The starting design is a nanobody directed at a bacterial DUF4258 domain-containing protein. All structures and binding outcomes here are computed predictions, and none comes from an experiment.

Target sequence: MTNAQPIAHYRISEHARNEMSRRQISESEITSVLAAPEQVEIVREGRAVYQSRFQIGDPPKLYLVRVFVDVDVIPPVVVTVYRTSKVAKYWGKE

Starting nanobody: QLQLVESGGGLVQPGGSLRLSCEASGFTSGINGMGWYRQAPGKQRELVAFITIEGGTNYADSVKGRFTISRDNAKNTVYLQMNSLRPEDTAIYYCATLVLLNAGTFSTYLYWGKGTPVTVSS

A model of the two together, with the target as the first chain:
């Protein structure tokens, strides 16, 4: 169960769009992470990372999508994103 | 008119199985993903399983290995196969549909079904 505050309205920066294209991260993955994050970490004043785990493929492989958001502007702005198979490195303890 | 219609709930013994289904109608091409949440009496609603339009899945830790979410591409229908059911799985199960609108700024909406009760009891 998450304690995170979902983000329903946002913009995506040009840099983040470039990263999405380069890393093949879809808008639907960003939307899902922001609407229903598993974990949110404050990385500094005004910036948070929203993250959720996903399984895809046959056989399914687990990965983590991390969405960095400036939350001190209206609407919040996705500033960068990445996807990693190294889930344990970034997964906060329960 | 947007509708989410759940079915498949009921009373089942511990160790049993149920298959929930949810049909979405009236939604245009804005559906971003579909999933299941549940709410036990006196508790907050929690995520059970979610599937994105690309087929990526997310499961609550409490149901991994026992529950499987799937989607029928032809019908805007999502299913939750629930195996090895336990009394703590007792709840009202709600279908949810995540819609994304992009008109220069992204806006997301989470639409809910009416819920289908599941009771796991000897």
């Amino acid at each position: 169960m998450t304690n995170a505050q979902p983000i329903a309205h946002y913009r995506i920066s040009e840099h983040a769009r470039n990263e999405m294209s380069r890393r093949q991260i879809s808008e639907s993955e960003i939307t899902s992470v922001l609407a229903a994050p598993e974990q949110v970490e404050i990385v500094r004043e005004g910036r948070a990372v929203y993250q959720s785990r996903f399984q895809i493929g046959d056989p399914p492989k687990l990965y983590l999508v991390r969405v960095f958001v400036d939350v001190d502007v209206i609407p919040p702005v996705v500033v960068t994103v990445y996807r990693t198979s190294k889930v344990a490195k970034y997964w906060g303890k329960e | 008119q947007l509708q989410l219609v759940e079915s498949g709930g009921g009373l089942v013994q511990p160790g049993g199985s149920l298959r929930l289904s949810c049909e979405a109608s009236g939604f245009t091409s804005g559906i971003n993903g579909m999933g299941w949440y549940r709410q036990a009496p006196g508790k907050q609603r929690e995520l059970v399983a979610f599937i994105t339009i690309e087929g990526g899945t997310n499961y609550a830790d409490s149901v991994k290995g026992r529950f499987t979410i799937s989607r029928d591409n032809a019908k805007n229908t999502v299913y939750l196969q629930m195996n090895s059911l336990r009394p703590e799985d007792t709840a009202i199960y709600y279908c949810a549909t995540l819609v994304l609108l992009n008109a220069g700024t992204f806006s997301t909406y989470l639409y809910w079904g009416k819920g289908t009760p599941v009771t796991v009891s000897s």

Numbering is sequential along each chain and follows no antibody scheme. The binder's CDR3 pairs backbone to backbone with target Ala8 and Tyr10, and rests leucines on the helix bearing target Thr31, Ser32 and Ala35. CDR1 meets the same helix at Ser28 and Thr31. CDR2 pairs with the backbone of target Gln55, and the binder's framework Asp61 forms a salt bridge with target Arg53.

What does Phe50Tyr do in CDR2, where the binder's ring just grazes target Ser32?

It is predicted to diminish binding sharply. No reliable pose emerges, but the added hydroxyl may lack room or a hydrogen-bond partner. The starting design remains the template, the best design so far, on which each step is built.

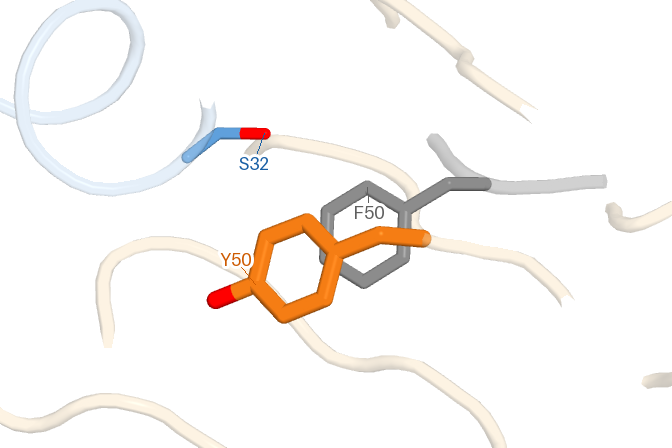
Phe50Tyr beside target Ser32, with the old side chain gray, the new one orange and target residues blue. Here and below, any dashes link polar atoms that lie close in one sampled model; the text goes by what most predictions agree on, which may be fewer bonds.

How about Tyr59Ser with Asn102Trp, when the CDR2 tyrosine lightly touches target Glu38 and Gln55 and the CDR3 asparagine brushes target Glu27?

The pair is predicted to be very harmful, and the binder cannot be placed with confidence. Such faint original contacts do not explain the loss, and either change could be responsible.

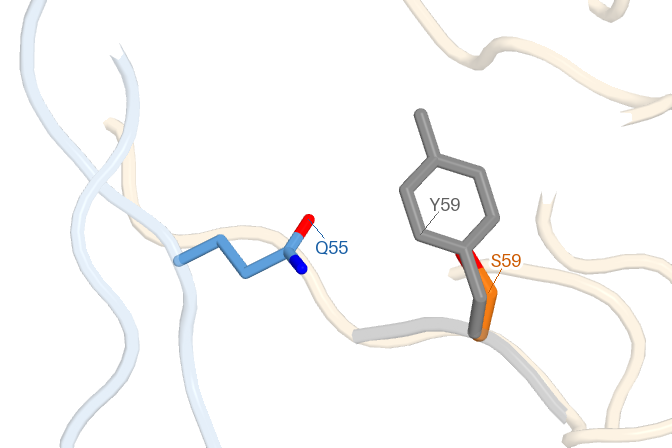
Tyr59Ser near target Gln55, overlaid on the template's pose.

What if the same tyrosine changes by Tyr59His, while Leu98Asp replaces the CDR3 leucine lying against target Thr31, Ser32 and Ala35?

Predicted binding is greatly diminished, with no dependable pose. Burying a charge where leucine covered the helix is plausibly costly, though the histidine may share the blame.

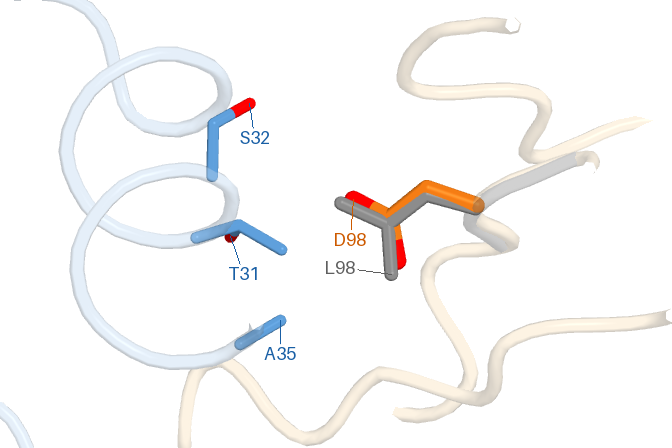
Leu98Asp with target Thr31, Ser32 and Ala35, overlaid on the template's pose.

What comes of Phe106Tyr with Ser107Thr in CDR3? The phenylalanine pairs with the backbone of target Tyr10 and nestles among Tyr10, Ile12, Arg17 and Glu27, while the serine hydrogen-bonds to target His9.

This step is predicted to boost binding, and both changes enter the template. Tyr106 keeps the old contacts and adds hydrogen bonds to target Arg17 and Glu27, plus a backbone-mediated bond with His9. Thr107 still bonds to His9. A hydroxyl among charged neighbours is a likely benefit, but neither change is tested alone.

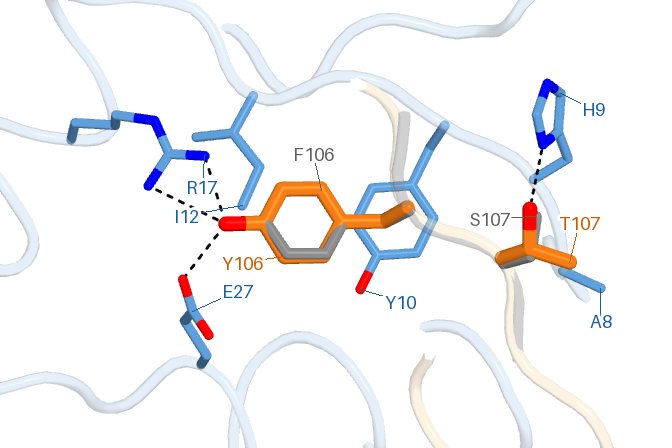
Phe106Tyr and Ser107Thr with target Ala8, His9, Tyr10, Ile12, Arg17 and Glu27.

Does Asn32Gln matter in CDR1, where the asparagine now rests against target Ser28 and Thr31?

The change is predicted to be helpful and is carried forward. Gln32 hydrogen-bonds to the backbone of Ser28, and binder Ile53 also settles against that serine. Asparagine made this bond in the starting design, so the longer amide may simply reach it more comfortably.

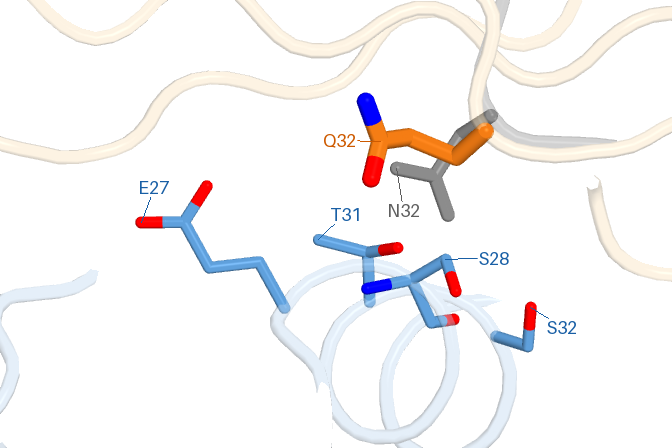
Asn32Gln with target Glu27, Ser28, Thr31 and Ser32.

How do Leu100Pro and Thr105Ser fare in CDR3, where the leucine covers target Glu27 and Thr31 and the threonine leans on target Arg11?

Together they are predicted to diminish binding severely, leaving no trustworthy pose. Proline may distort the loop and serine offers less packing surface, but their effects cannot be separated.

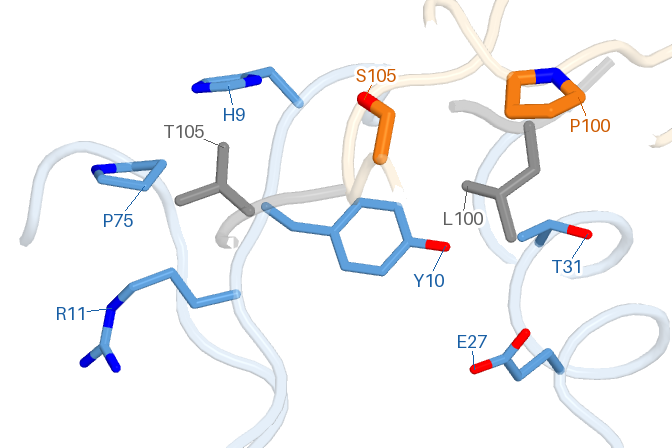
Leu100Pro and Thr105Ser near target Arg11, Glu27 and Thr31, overlaid on the template's pose.

What happens with Gly55Tyr, at a CDR2 glycine in glancing contact with target Gln55 and Ile56?

It is predicted to be highly harmful, and the binder's placement becomes uncertain. The ring may not fit, or the loop may need a backbone shape that glycine adopts most easily.

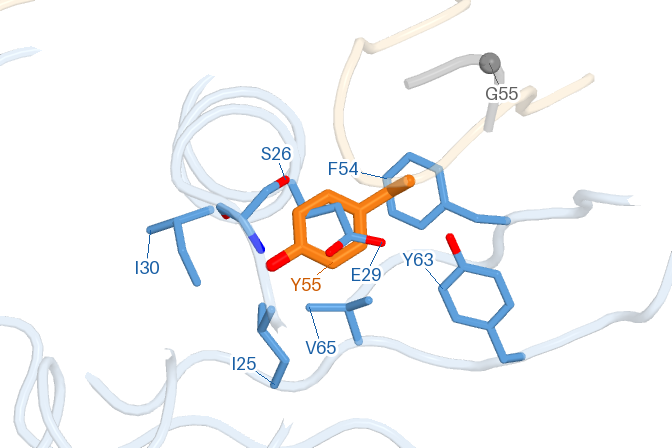
Gly55Tyr near target Ile25, Glu29, Phe54 and Tyr63, overlaid on the template's pose.

And Thr107Glu, which replaces a CDR3 threonine hydrogen-bonded to target His9?

This is predicted to diminish binding. Glutamate only skims target Ala8 and His9, and the His9 bond is lost, although binder Thr108 gains a bond to the Ala8 backbone. A short hydroxyl side chain, serine or threonine, seems better matched to the distance.

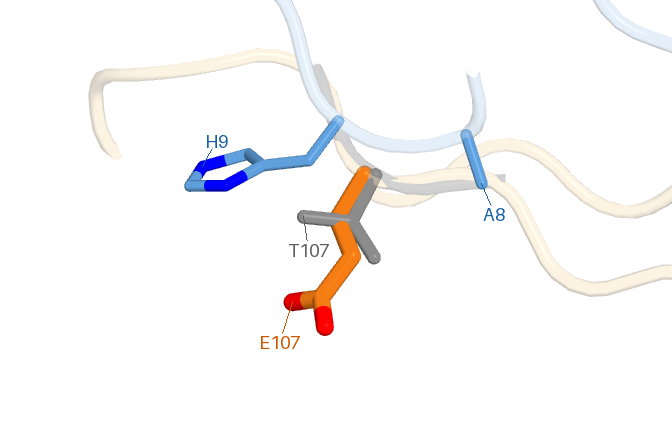
Thr107Glu beside target Ala8 and His9.

What is the effect of Leu98Pro, at the CDR3 leucine spanning target Thr31, Ser32 and Ala35?

The predicted effect is very harmful. Proline still meets Thr31 and Ala35 but loses Ser32, and binder Gln32 loses its bond to the target Ser28 backbone. Considered alongside the aspartate variant, this suggests that the helix needs a full-length hydrophobic side chain here.

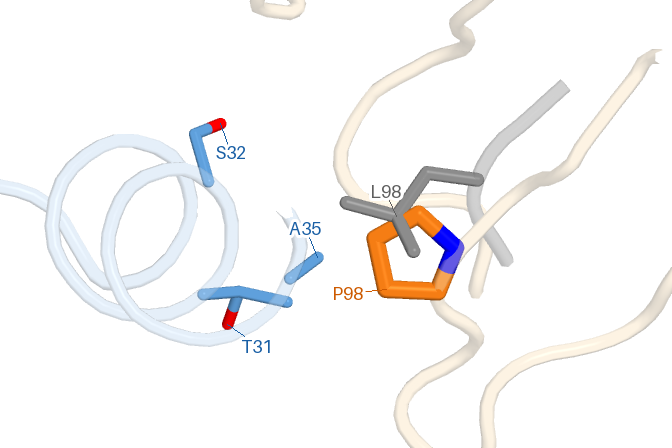
Leu98Pro against target Thr31, Ser32 and Ala35.

What about Gly56Ala, where the CDR2 glycine scarcely reaches target Phe54, Gln55 and Ile56?

A boost in binding is predicted, and Ala56 joins the template. Its methyl group sits against Phe54 and Ile56, probably filling a small hydrophobic gap. Nearby, binder Thr52 shifts from target Phe54 to Ser28, and binder Ile53 leaves Ser28.

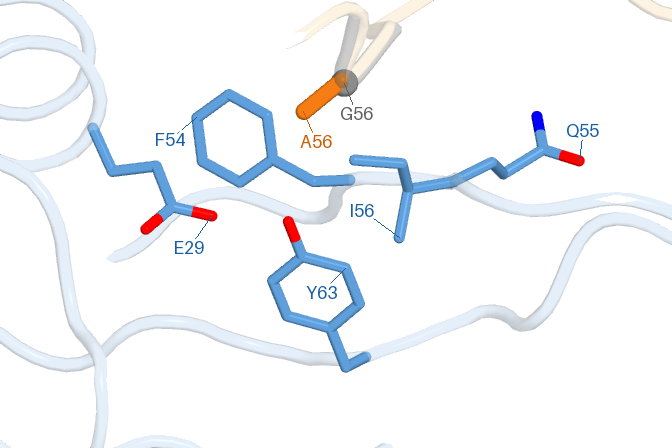
Gly56Ala with target Phe54, Gln55 and Ile56.

How does Asn58Gln compare, given that this CDR2 asparagine touches target Phe54 and hydrogen-bonds to Glu38 and the Arg53 backbone?

Predicted binding is essentially unchanged, so the template keeps asparagine. Glutamine holds on to Phe54 but drops the hydrogen bonds, while contacts elsewhere come and go. Those bonds may be worth little, or the rearrangement may offset their loss.

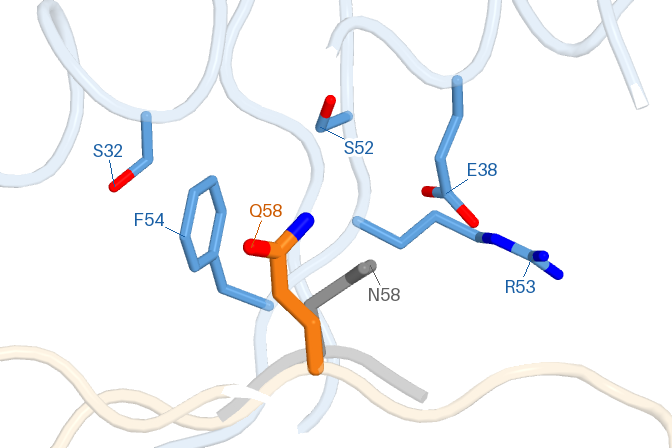
Asn58Gln with target Glu38, Arg53 and Phe54.

What follows from Thr57Ser, at the CDR2 residue whose backbone pairs with target Gln55?

It is predicted to be harmless but no improvement, and is not kept. The pairing persists, and binder Tyr59 now leans on Gln55. A backbone contact presumably has little need of threonine's methyl group.

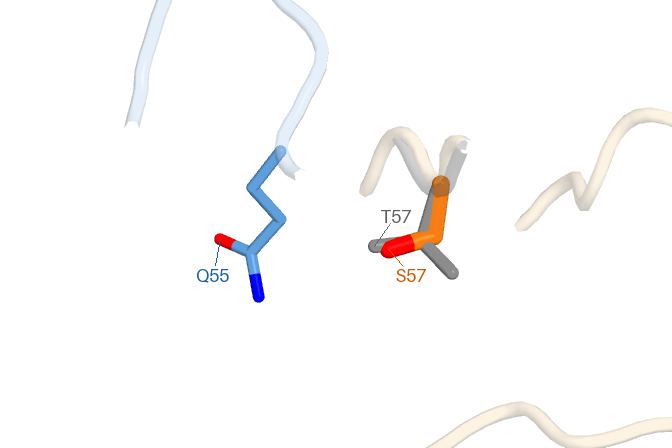
Thr57Ser beside target Gln55.

Where does Phe50Leu lead, now that the CDR2 ring lies against target Ser32?

The prediction is neutral, and the template stands. Leucine covers Ser32 too, with minor contact shifts elsewhere. Since tyrosine fared so poorly, a nonpolar side chain seems to matter more here than an aromatic one.

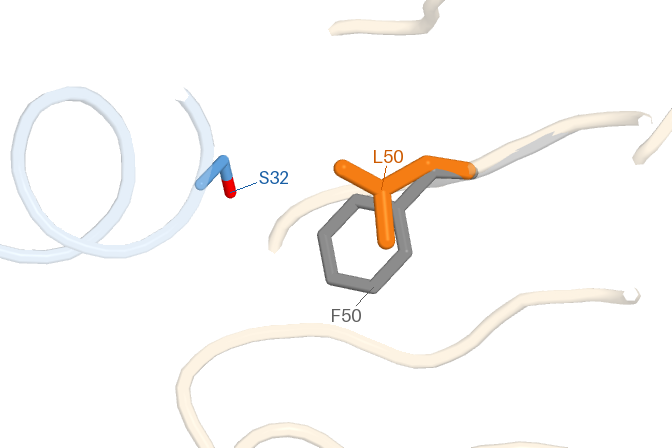
Phe50Leu beside target Ser32.

What do Ala56Tyr and Thr57Gly do in CDR2, where the alanine meets target Phe54 and Ile56 and the threonine pairs with target Gln55?

They are predicted to be harmful. Tyr56 keeps the packing and reaches target Glu29, and Gly57 keeps the backbone pairing, but binder Leu100 parts from target Thr31. The contacts offer no clear explanation, though extra bulk or a looser backbone could be the cost.

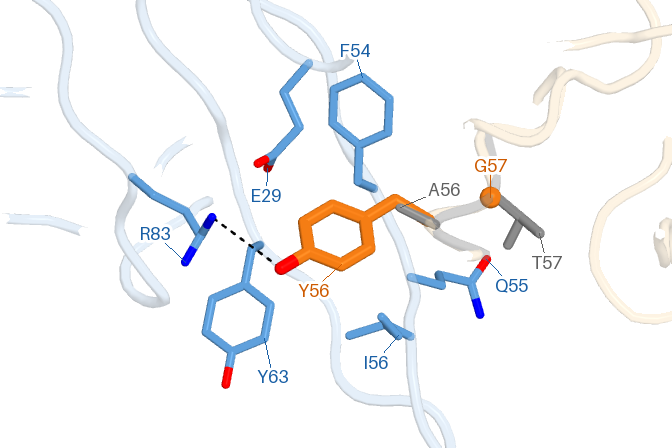
Ala56Tyr and Thr57Gly with target Glu29, Phe54, Gln55 and Ile56.

Suppose that alanine changes by Ala56Lys, along with Thr108Ala at a CDR3 residue that pairs with target Ala8 and touches Thr31?

Binding is predicted to diminish. Lys56 forms a salt bridge with target Glu29 but comes near the like charge of target Arg83. Ala108 keeps its backbone pairing and packs against Ala8 instead of Thr31, while binder Phe50, Asn58 and Leu98 each lose some packing. Repulsion or a looser fit may outweigh the salt bridge, though neither change is isolated.

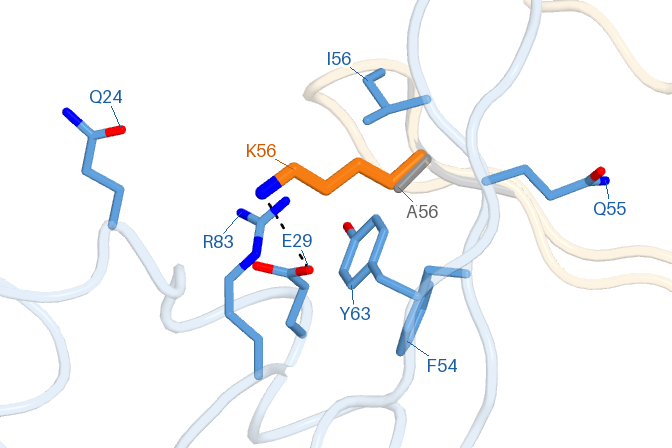
Ala56Lys with target Glu29, Phe54, Ile56 and Arg83.

What does Gln32Asn do to the CDR1 glutamine that bonds to the target Ser28 backbone and rests on Ser28 and Thr31?

The reversal is predicted to be harmful. Asparagine bonds to the serine's side chain instead and loses Thr31. Binder Tyr106 also loses its bond with target His9, although binder Thr107 gains packing there. This again suggests that glutamine's reach is useful.

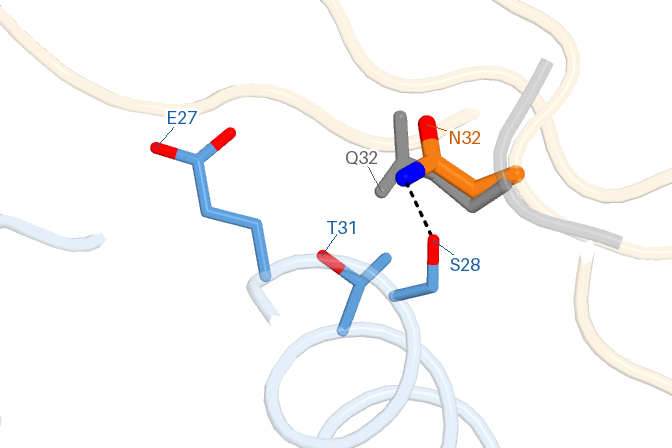
Gln32Asn with target Glu27, Ser28 and Thr31.

Which design comes out best?

It is the template carrying Asn32Gln, Gly56Ala, Phe106Tyr and Ser107Thr. It is predicted to bind far better than the start, and its interface is modelled with confidence.

Final nanobody: QLQLVESGGGLVQPGGSLRLSCEASGFTSGIQGMGWYRQAPGKQRELVAFITIEGATNYADSVKGRFTISRDNAKNTVYLQMNSLRPEDTAIYYCATLVLLNAGTYTTYLYWGKGTPVTVSS

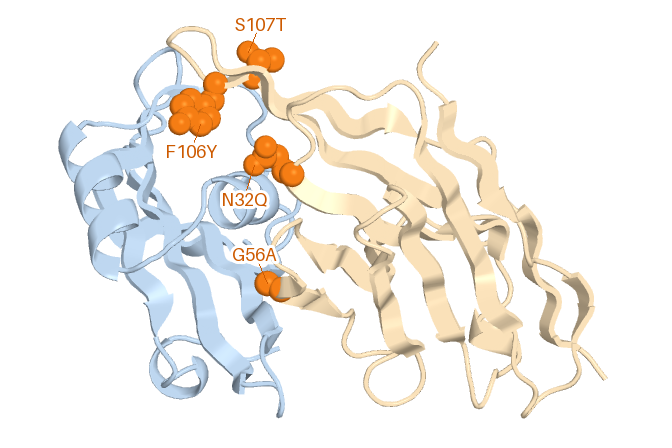
The whole final complex, with the target pale blue, the binder pale orange and the side chains that differ from the start as orange spheres.

What does this target want from a binder?

The predictions favor backbone pairing on either side of the target's helix, with binder residues 106 and 108 against target Tyr10 and Ala8, and binder residue 57 against target Gln55. In CDR3 they favor Tyr106, which combines packing with a hydrogen bond to target Glu27, together with a short hydroxyl side chain at 107 for target His9. The helix itself is best covered by binder leucines at 98 and 100, phenylalanine or leucine at 50, and glutamine at 32 reaching the target Ser28 backbone. A small alanine at binder position 56 suits target Phe54 and Ile56, while serine at 57 and glutamine at 58 are tolerated.

On the binder, the predictions disfavor tyrosine at 50 or 55, proline at 98 and glutamate at 107. Aspartate at 98, proline at 100, large residues at 56 and replacements for Tyr59 also look risky, though each appears only alongside another change.